The target is microsomal glutathione S-transferase 3 from Sordariomycetes.

Target sequence: MPGNIVTLNVPAEYGYVIMAASASFLLNTIHGVFTVQARKKSGLGYPVSYADKALADKDPNAYAFNCAQRAHANFTENHTSVLAALLISGLRTPVASASLGAVWVLSRAIYAKMYSSGGPKARVLGILGHYLTAYPLIVMAAYTGWAMTR

Starting binder sequence: HHDFEGLSPEEFLRRFMRIMFIRMFRKLIAVTKEERTHSERMIAHNKEKRANAGDDEKKRAEADKNIKKYQDNLAFEKRLLVGFQAGLAAAEAA

Predicted complex (target, then binder):
């Protein structure tokens, strides 16, 4: 009496989804390294999370620390939904999902690098890469769930 | 909620994509304005450092390098703003 059972077959190509997800875990660690380095250069001790505006307006190291903290926070804020959408959408379309996930990771890495050499171009590419991959992944994840109920 | 009530899947997707592009351009504009303000401040700050350097060639060279860097960034940010503002207007009109 198997009615209402849905079988999930995980194709071998889901390995690409896992690799993209794993890269995103490493990128989170890289953000942490960048914020520690930027904090050291700024001279700001723990538990200061952000340099105040007056200091950041005068001290480029304090400004860079604030940028690194904002980049890491923004990554973490979006990482949960993007990771979940990647893992879910990959159940139906593993190669397409992994490709979008890889582009997202690359765009966030470019965004994170802005504190070392990237400048405004890296920030723009990071924002574009995020919006052009994260929302497709979310829609694809929603469709995967809907298709399972058909 | 209200924007999507009673819509076909195709109409829902089109409206969702329109909202996404509006949000994207608004984010791009906001970040670029912040960068522009910072670039302007850093130019002024480094010009003050240059004026106060006296005959210290190392300090003058460092200030000149930073002025050039932030002037290049400022020019780029101004061009980006024109483009992103046009993109926002196009997305809002769609």
């Amino acid at each position: 009496m198997p009615g209402n059972i849905v079988t999930l077959n995980v194709p071998a190509e889901y390995g690409y989804v896992i690799m993209a997800a794993s890269a995103s875990f490493l990128l989170n660690t890289i953000h942490g390294v960048f914020t520690v380095q930027a904090r050291k250069k700024s001279g700001l001790g723990y538990p200061v999370s952000y340099a105040d505006k007056a200091l950041a307006d005068k001290d480029p190291n304090a400004y860079a620390f604030n940028c690194a903290q904002r980049a890491h926070a923004n990554f973490t804020e979006n990482h949960t939904s993007v990771l979940a959408a990647l893992l879910i959408s990959g159940l139906r379309t593993p190669v397409a999902s992994a490709s979008l996930g890889a582009v997202w990771v690359l765009s966030r890495a470019i965004y994170a690098k802005m504190y070392s050499s990237g400048g405004p171009k890296a920030r723009v590419l990071g924002i574009l890469g995020h919006y052009l991959t994260a929302y497709p992944l979310i829609v694809m994840a929603a469709y995967t769930g809907w298709a399972m109920t058909r | 909620h209200h924007d999507f009530e009673g819509l076909s899947p195709e109409e829902f997707l089109r409206r969702f994509m329109r909202i996404m592009f509006i949000r994207m351009f608004r984010k791009l504009i906001a970040v670029t304005k912040e960068e522009r303000t910072h670039s302007e401040r850093m130019i002024a700050h480094n010009k003050e450092k240059r004026a106060n350097a006296g005959d210290d060639e190392k300090k003058r060279a460092e200030a000149d390098k930073n002025i050039k860097k932030y002037q290049d960034n400022l020019a780029f940010e101004k061009r980006l703003l024109v483009g992103f503002q046009a993109g926002l207007a196009a997305a809002e009109a769609a």

All structures and binding outcomes described here are computed predictions, not measurements.

The first candidate carries two binder mutations, M to I at position 24 and H to Y at position 38, and ranks far lower than the starting design, which remains the baseline. Both positions lie on helix 1, where M24 rests against the target's L128 and Y131, and H38 against its Y63. The mutant cannot be placed reliably on the target, and the pair leaves each mutation's share of the loss open.

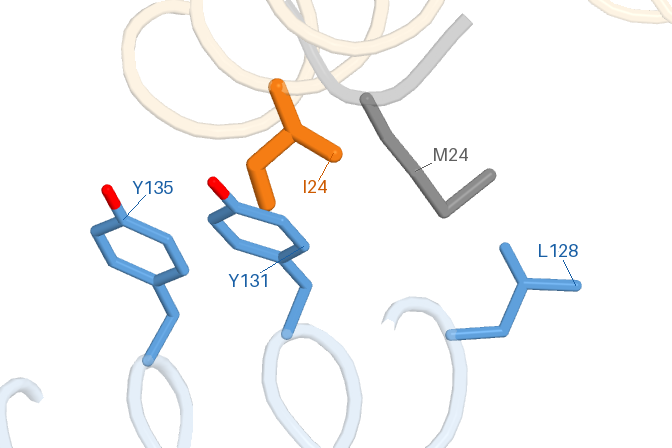
M to I at position 24 near target L128, Y131 and Y135, with the old side chain in gray, the new one in orange and target residues in blue. Each close-up shows one of several predicted models, with close polar atoms joined by dashes; the discussion ignores those that don't recur across predictions.

With E to Q at position 77, on helix 2, predicted binding is essentially unchanged. Glutamine lies against the target's P120 just as glutamate does. The two are similar in size, so this contact appears not to need a charge. The mutation is not kept.

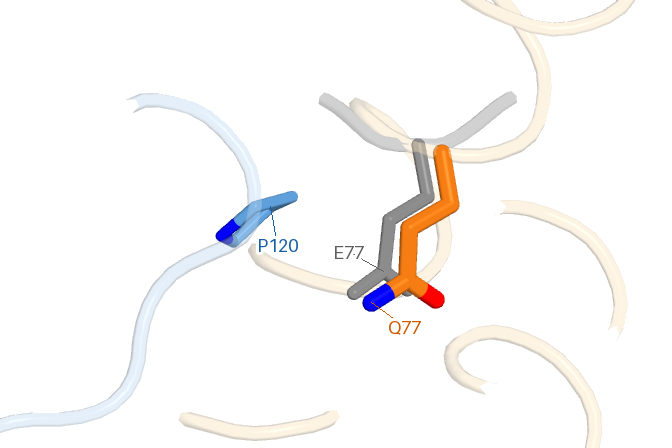
E to Q at position 77, beside target P120.

Combining E to N at position 35 with H to R at position 38 leaves the ranking about level. The shorter, neutral N35 loses the salt bridge to the target's R123 and only grazes it and Y63. Binder R38 still meets target Y63 and adds a hydrogen bond to the target backbone at A56. A gain may offset a loss, or neither may matter much. The baseline stays.

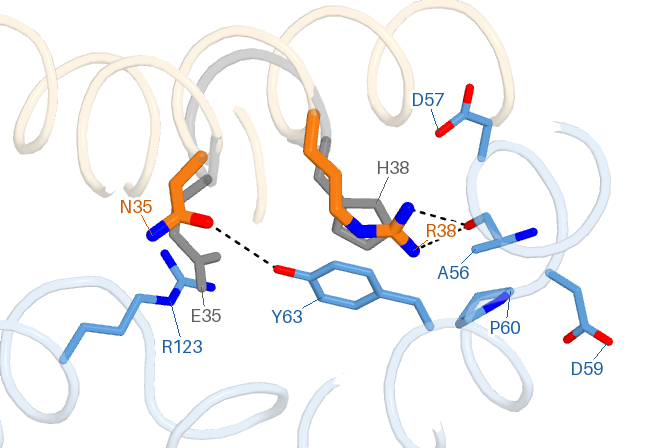
E to N at position 35 and H to R at position 38, with target residues including A56, Y63 and R123.

The next candidate, N to L at position 73, ranks about the same as the baseline. On helix 2, N73 sits against the target's P120, whereas leucine only brushes it. A more hydrophobic side chain brings no closer fit here, and it is not adopted.

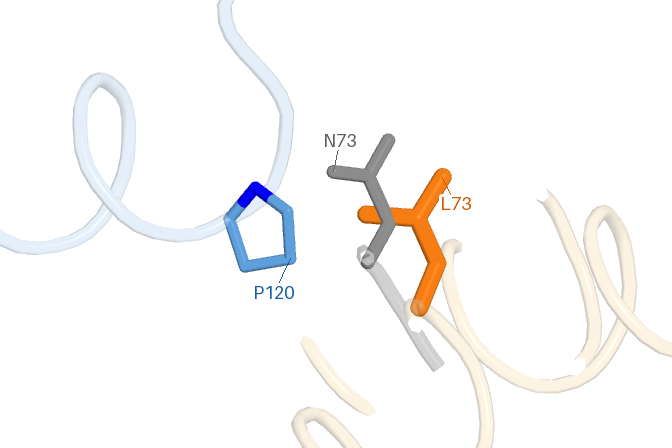
N to L at position 73, next to target P120.

Mutating M to Y at position 24 makes predicted binding much weaker. Methionine fits against the target's L128 and Y131, while the tyrosine mutant has no dependable bound arrangement. A flexible, unbranched chain may suit this spot better than a rigid ring, a reading that also fits the earlier candidate with branched isoleucine. M24 stays.

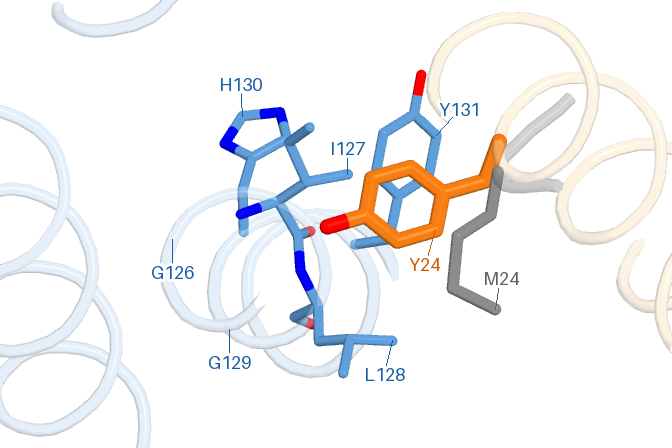
M to Y at position 24, overlaid on the baseline's pose, with target residues including I127, L128 and Y131.

A candidate with F to I at position 16 and V to R at position 31 ranks lower and is dropped. In the baseline, these helix 1 residues cover the target's Y135 and V139, and its R123 and I127, respectively. The mutant's placement is uncertain. Losing aromatic surface could be costly, as could putting a positive charge near target R123, but the two effects are not separated.

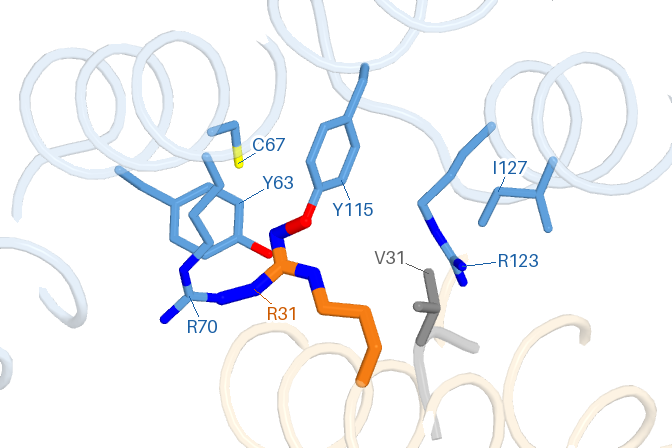
V to R at position 31, among target residues including R70, Y115, R123 and I127.

Predicted binding is weaker for L to Y at position 28 together with R to K at position 41. On helix 1, L28 nestles against the target's V124 and I127, while R41 hardly reaches its D57. No trustworthy complex emerges for the mutant. Tyrosine may be too bulky or polar for that aliphatic patch, though the lysine could also contribute. Neither is retained.

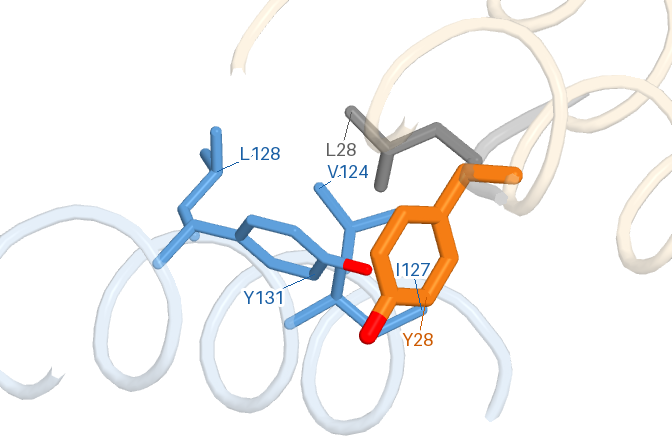
L to Y at position 28, superimposed on the baseline's pose, with target V124, I127, L128 and Y131.

Pairing R to V at position 23 with E to R at position 35 makes little difference to the ranking. On helix 1, V23 settles against the target's Y131, which R23 only skims. Binder R35 trades the salt bridge with target R123 for a close approach of like charges, but hydrogen bonds to target Y63 and the backbone of Y115 and S116.

Elsewhere, binder E34 gains a hydrogen bond to target Y63, and binder E77 forms a salt bridge with target R123 as binder V31 loses contact with it. These shifts may roughly cancel, and the baseline is unchanged.

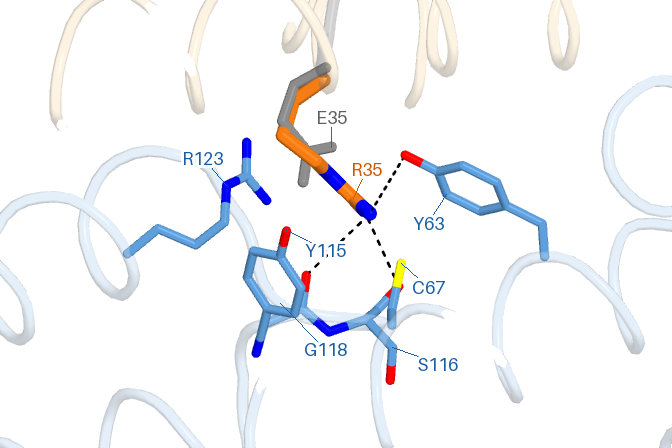
E to R at position 35, with target residues including Y63, Y115, S116 and R123.

On its own, H to L at position 38 ranks lower. Histidine lies against the target's Y63, and the leucine mutant yields no reliable contacts to compare. Since arginine is tolerated in an earlier pair, this site may prefer a flat, polar group to an aliphatic one. H38 remains.

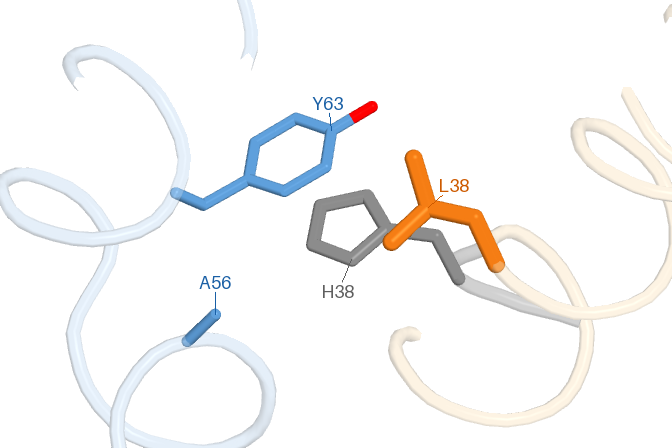
H to L at position 38, near target A56 and Y63.

The candidate with T to V at position 37 and F to E at position 76 ranks higher and becomes the baseline. Position 37, on helix 1, has no lasting target contact with either residue. On helix 2, F76 touches the target's P120 and K121, while E76 keeps only P120. An acid near that lysine may help, or valine may suit the binder's own fold, but the contacts do not explain the gain.

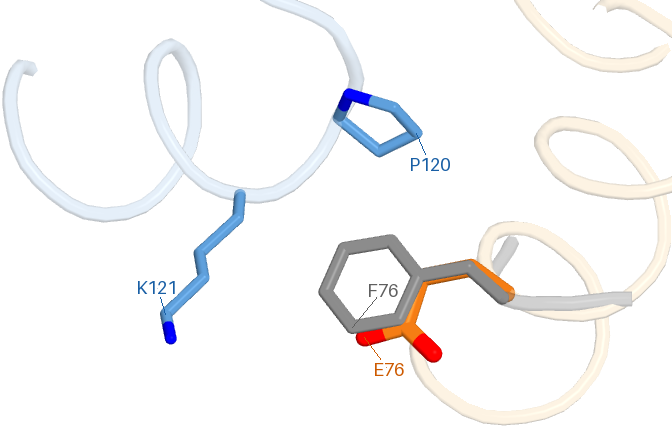
F to E at position 76, beside target P120 and K121.

With L to F at position 80, predicted binding is stronger. Leucine at this helix 2 site scarcely reaches the target's P120 and V124, whereas phenylalanine presses against both and against K121. Binder E76 also gains a salt bridge to target K121. The larger ring probably fills space that leucine leaves open, and F80 joins the baseline.

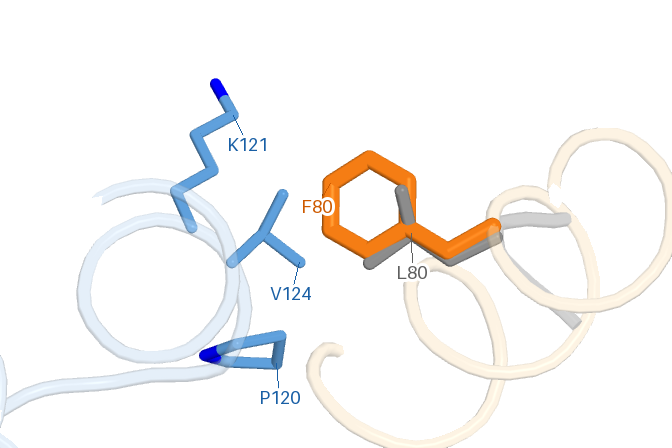
L to F at position 80, with target P120, K121 and V124.

Introducing R to D at position 23 and H to Y at position 38 lowers the ranking. In this baseline, R23 hydrogen bonds to the target's Y135; the shorter D23 touches and hydrogen bonds to its Y131 instead. Binder Y38 preserves the contact with target Y63. Meanwhile, binder K27 leaves target Y131, and binder E77 loses its salt bridge to target R123. These indirect losses may explain the drop, though neither mutation is isolated. Both are discarded.

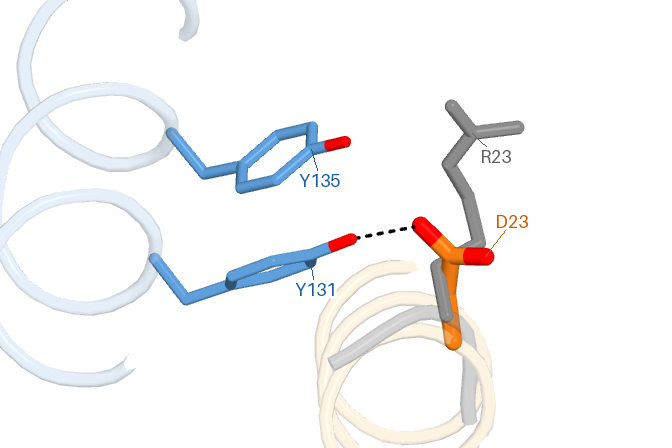
R to D at position 23, near target Y131 and Y135.

Next, E to Q at position 35 and R to L at position 41 together give stronger predicted binding. Q35 replaces the salt bridge to the target's R123 with a hydrogen bond and still bonds to its Y63. L41 stays against target D57, giving up a salt bridge there but also removing a positive charge near target K53. Binder E34 gains hydrogen bonds to target Y63 and Y115. Reduced repulsion or the richer polar network could be responsible, and both mutations enter the baseline.

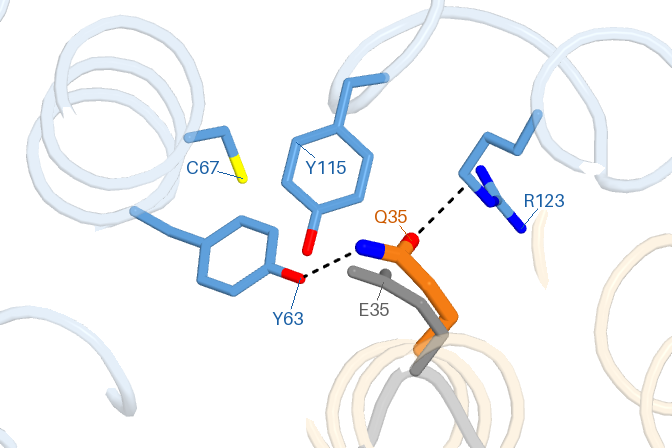
E to Q at position 35, with target Y63, C67, Y115 and R123.

A candidate carrying N to H at position 73 and E to R at position 76 ranks lower. H73 keeps the target's P120 contact and also reaches G119. R76 still lies along target P120 and K121, but like charges now meet where the salt bridge was. Repulsion is a plausible cause, although the histidine is not tested alone. The baseline holds.

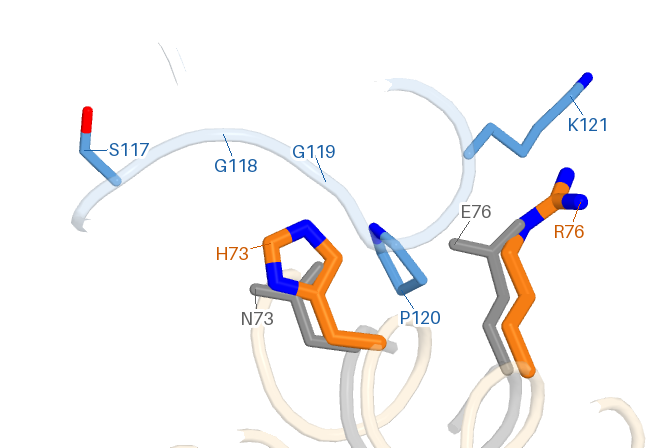
N to H at position 73 and E to R at position 76, along target residues S117 to K121.

For Q to D at position 35, predicted binding stays about the same. Aspartate forms a salt bridge with the target's R123, but the hydrogen bonds from Q35 go, as do those from binder E34 to target Y63 and Y115. Binder V31 shifts from target Y115 to R123. Charge pairing seems to be a roughly even trade for the network, and Q35 is retained.

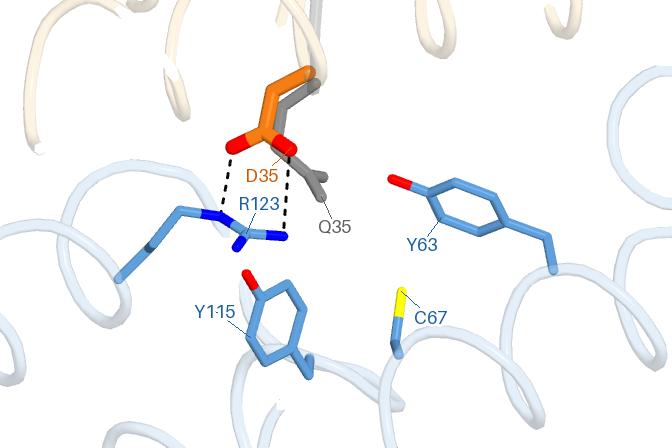
Q to D at position 35, near target Y63, C67, Y115 and R123.

Changing L to F at position 41 yields a candidate on a par with the baseline. The ring extends beyond the target's D57 to K58 and P60. Binder H45 also meets target P60, and binder K69 hydrogen bonds to the target backbone at S117. The added contacts bring no clear benefit, for reasons they do not reveal, so L41 stays.

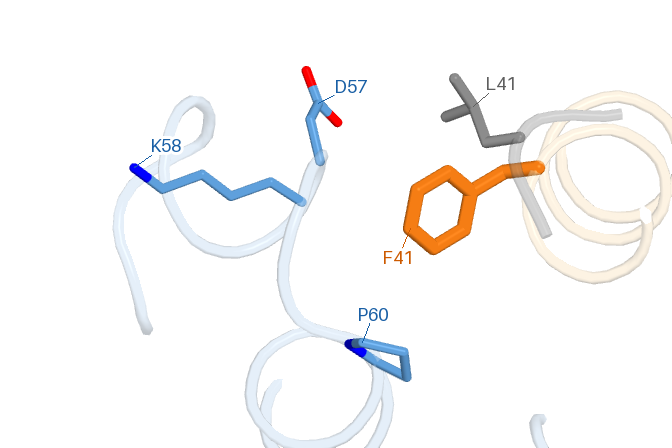
L to F at position 41, with target D57, K58 and P60.

With L to R at position 28 and E to Q at position 76, the candidate ranks far lower. R28 keeps the target's I127 but loses V124, and Q76 exchanges the salt bridge to target K121 for a hydrogen bond to its backbone. Further along helix 1, F16, M20 and R23 lose contacts with target V139, Y131 and Y135, respectively. A charge on the hydrophobic patch may unsettle the helix, with the missing salt bridge possibly adding to the cost. Neither mutation is kept.

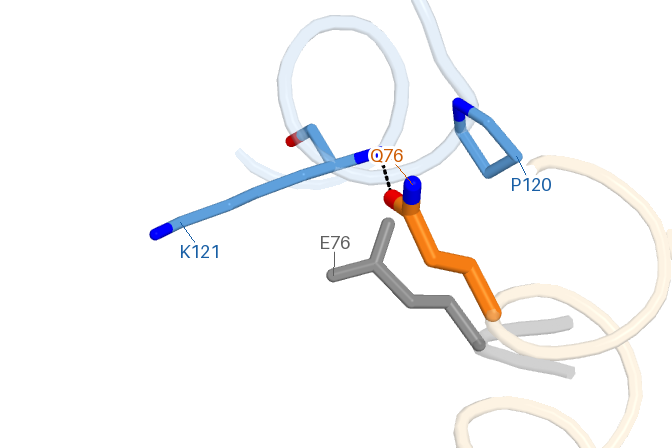
E to Q at position 76, beside target P120 and K121.

Together, Q to E at position 35 and E to W at position 77 leave predicted binding about level. E35 keeps a hydrogen bond to the target's Y63 and regains the salt bridge to R123. W77 gives up the salt bridge from its position but spreads over target P120, R123 and V124. Binder E34 loses its hydrogen bonds to target Y63 and Y115, and binder V31 also leaves Y115. Gains and losses appear to balance, and the baseline stands.

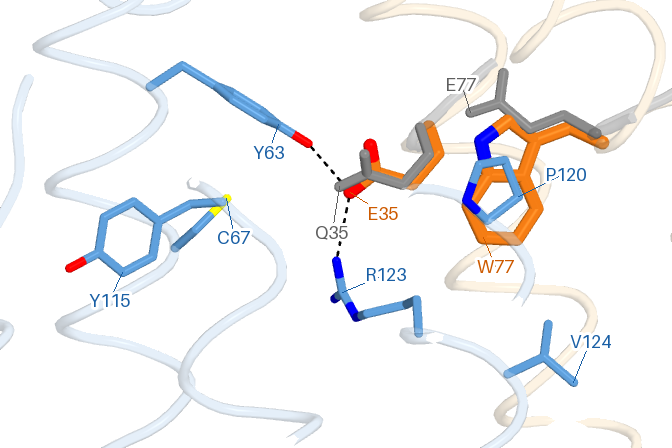
Q to E at position 35 and E to W at position 77, with target residues including Y63, P120, R123 and V124.

The best design overall ranks far higher than the start and has a confidently predicted interface. It carries E to Q at position 35, T to V at position 37, R to L at position 41, F to E at position 76 and L to F at position 80.

Final binder sequence: HHDFEGLSPEEFLRRFMRIMFIRMFRKLIAVTKEQRVHSELMIAHNKEKRANAGDDEKKRAEADKNIKKYQDNLAEEKRFLVGFQAGLAAAEAA

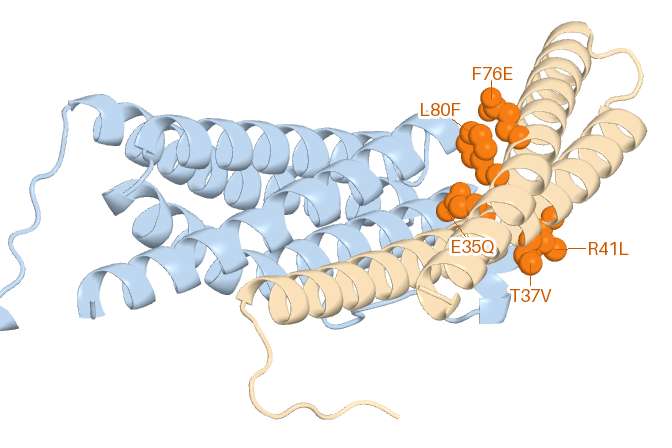
The whole final complex, with the target in pale blue, the binder in pale orange and side chains that differ from the start as orange spheres.

Against this target, the predictions favor a hydrophobic stripe on binder helix 1, with F16, M20, M24, L28 and V31 following the target surface from V124 to V139. Flexible methionine suits position 24, and an aliphatic residue appears to suit 28. On helix 2, they favor phenylalanine at 80 against target P120, K121 and V124, the only gain traced to a single mutation, and probably an acid at 76 facing target K121.

Around the target's Y63, R70, Y115 and R123, the favored binder residues are polar: E34, Q35 and H38, though position 35 accepts several polar alternatives. Leucine and phenylalanine serve about equally at 41, and positions 73 and 77 show some tolerance. The predictions argue most directly against tyrosine at 24 and leucine at 38. Paired mutations also suggest avoiding isoleucine at 24, bulk or charge at 28, and a positive charge at 76.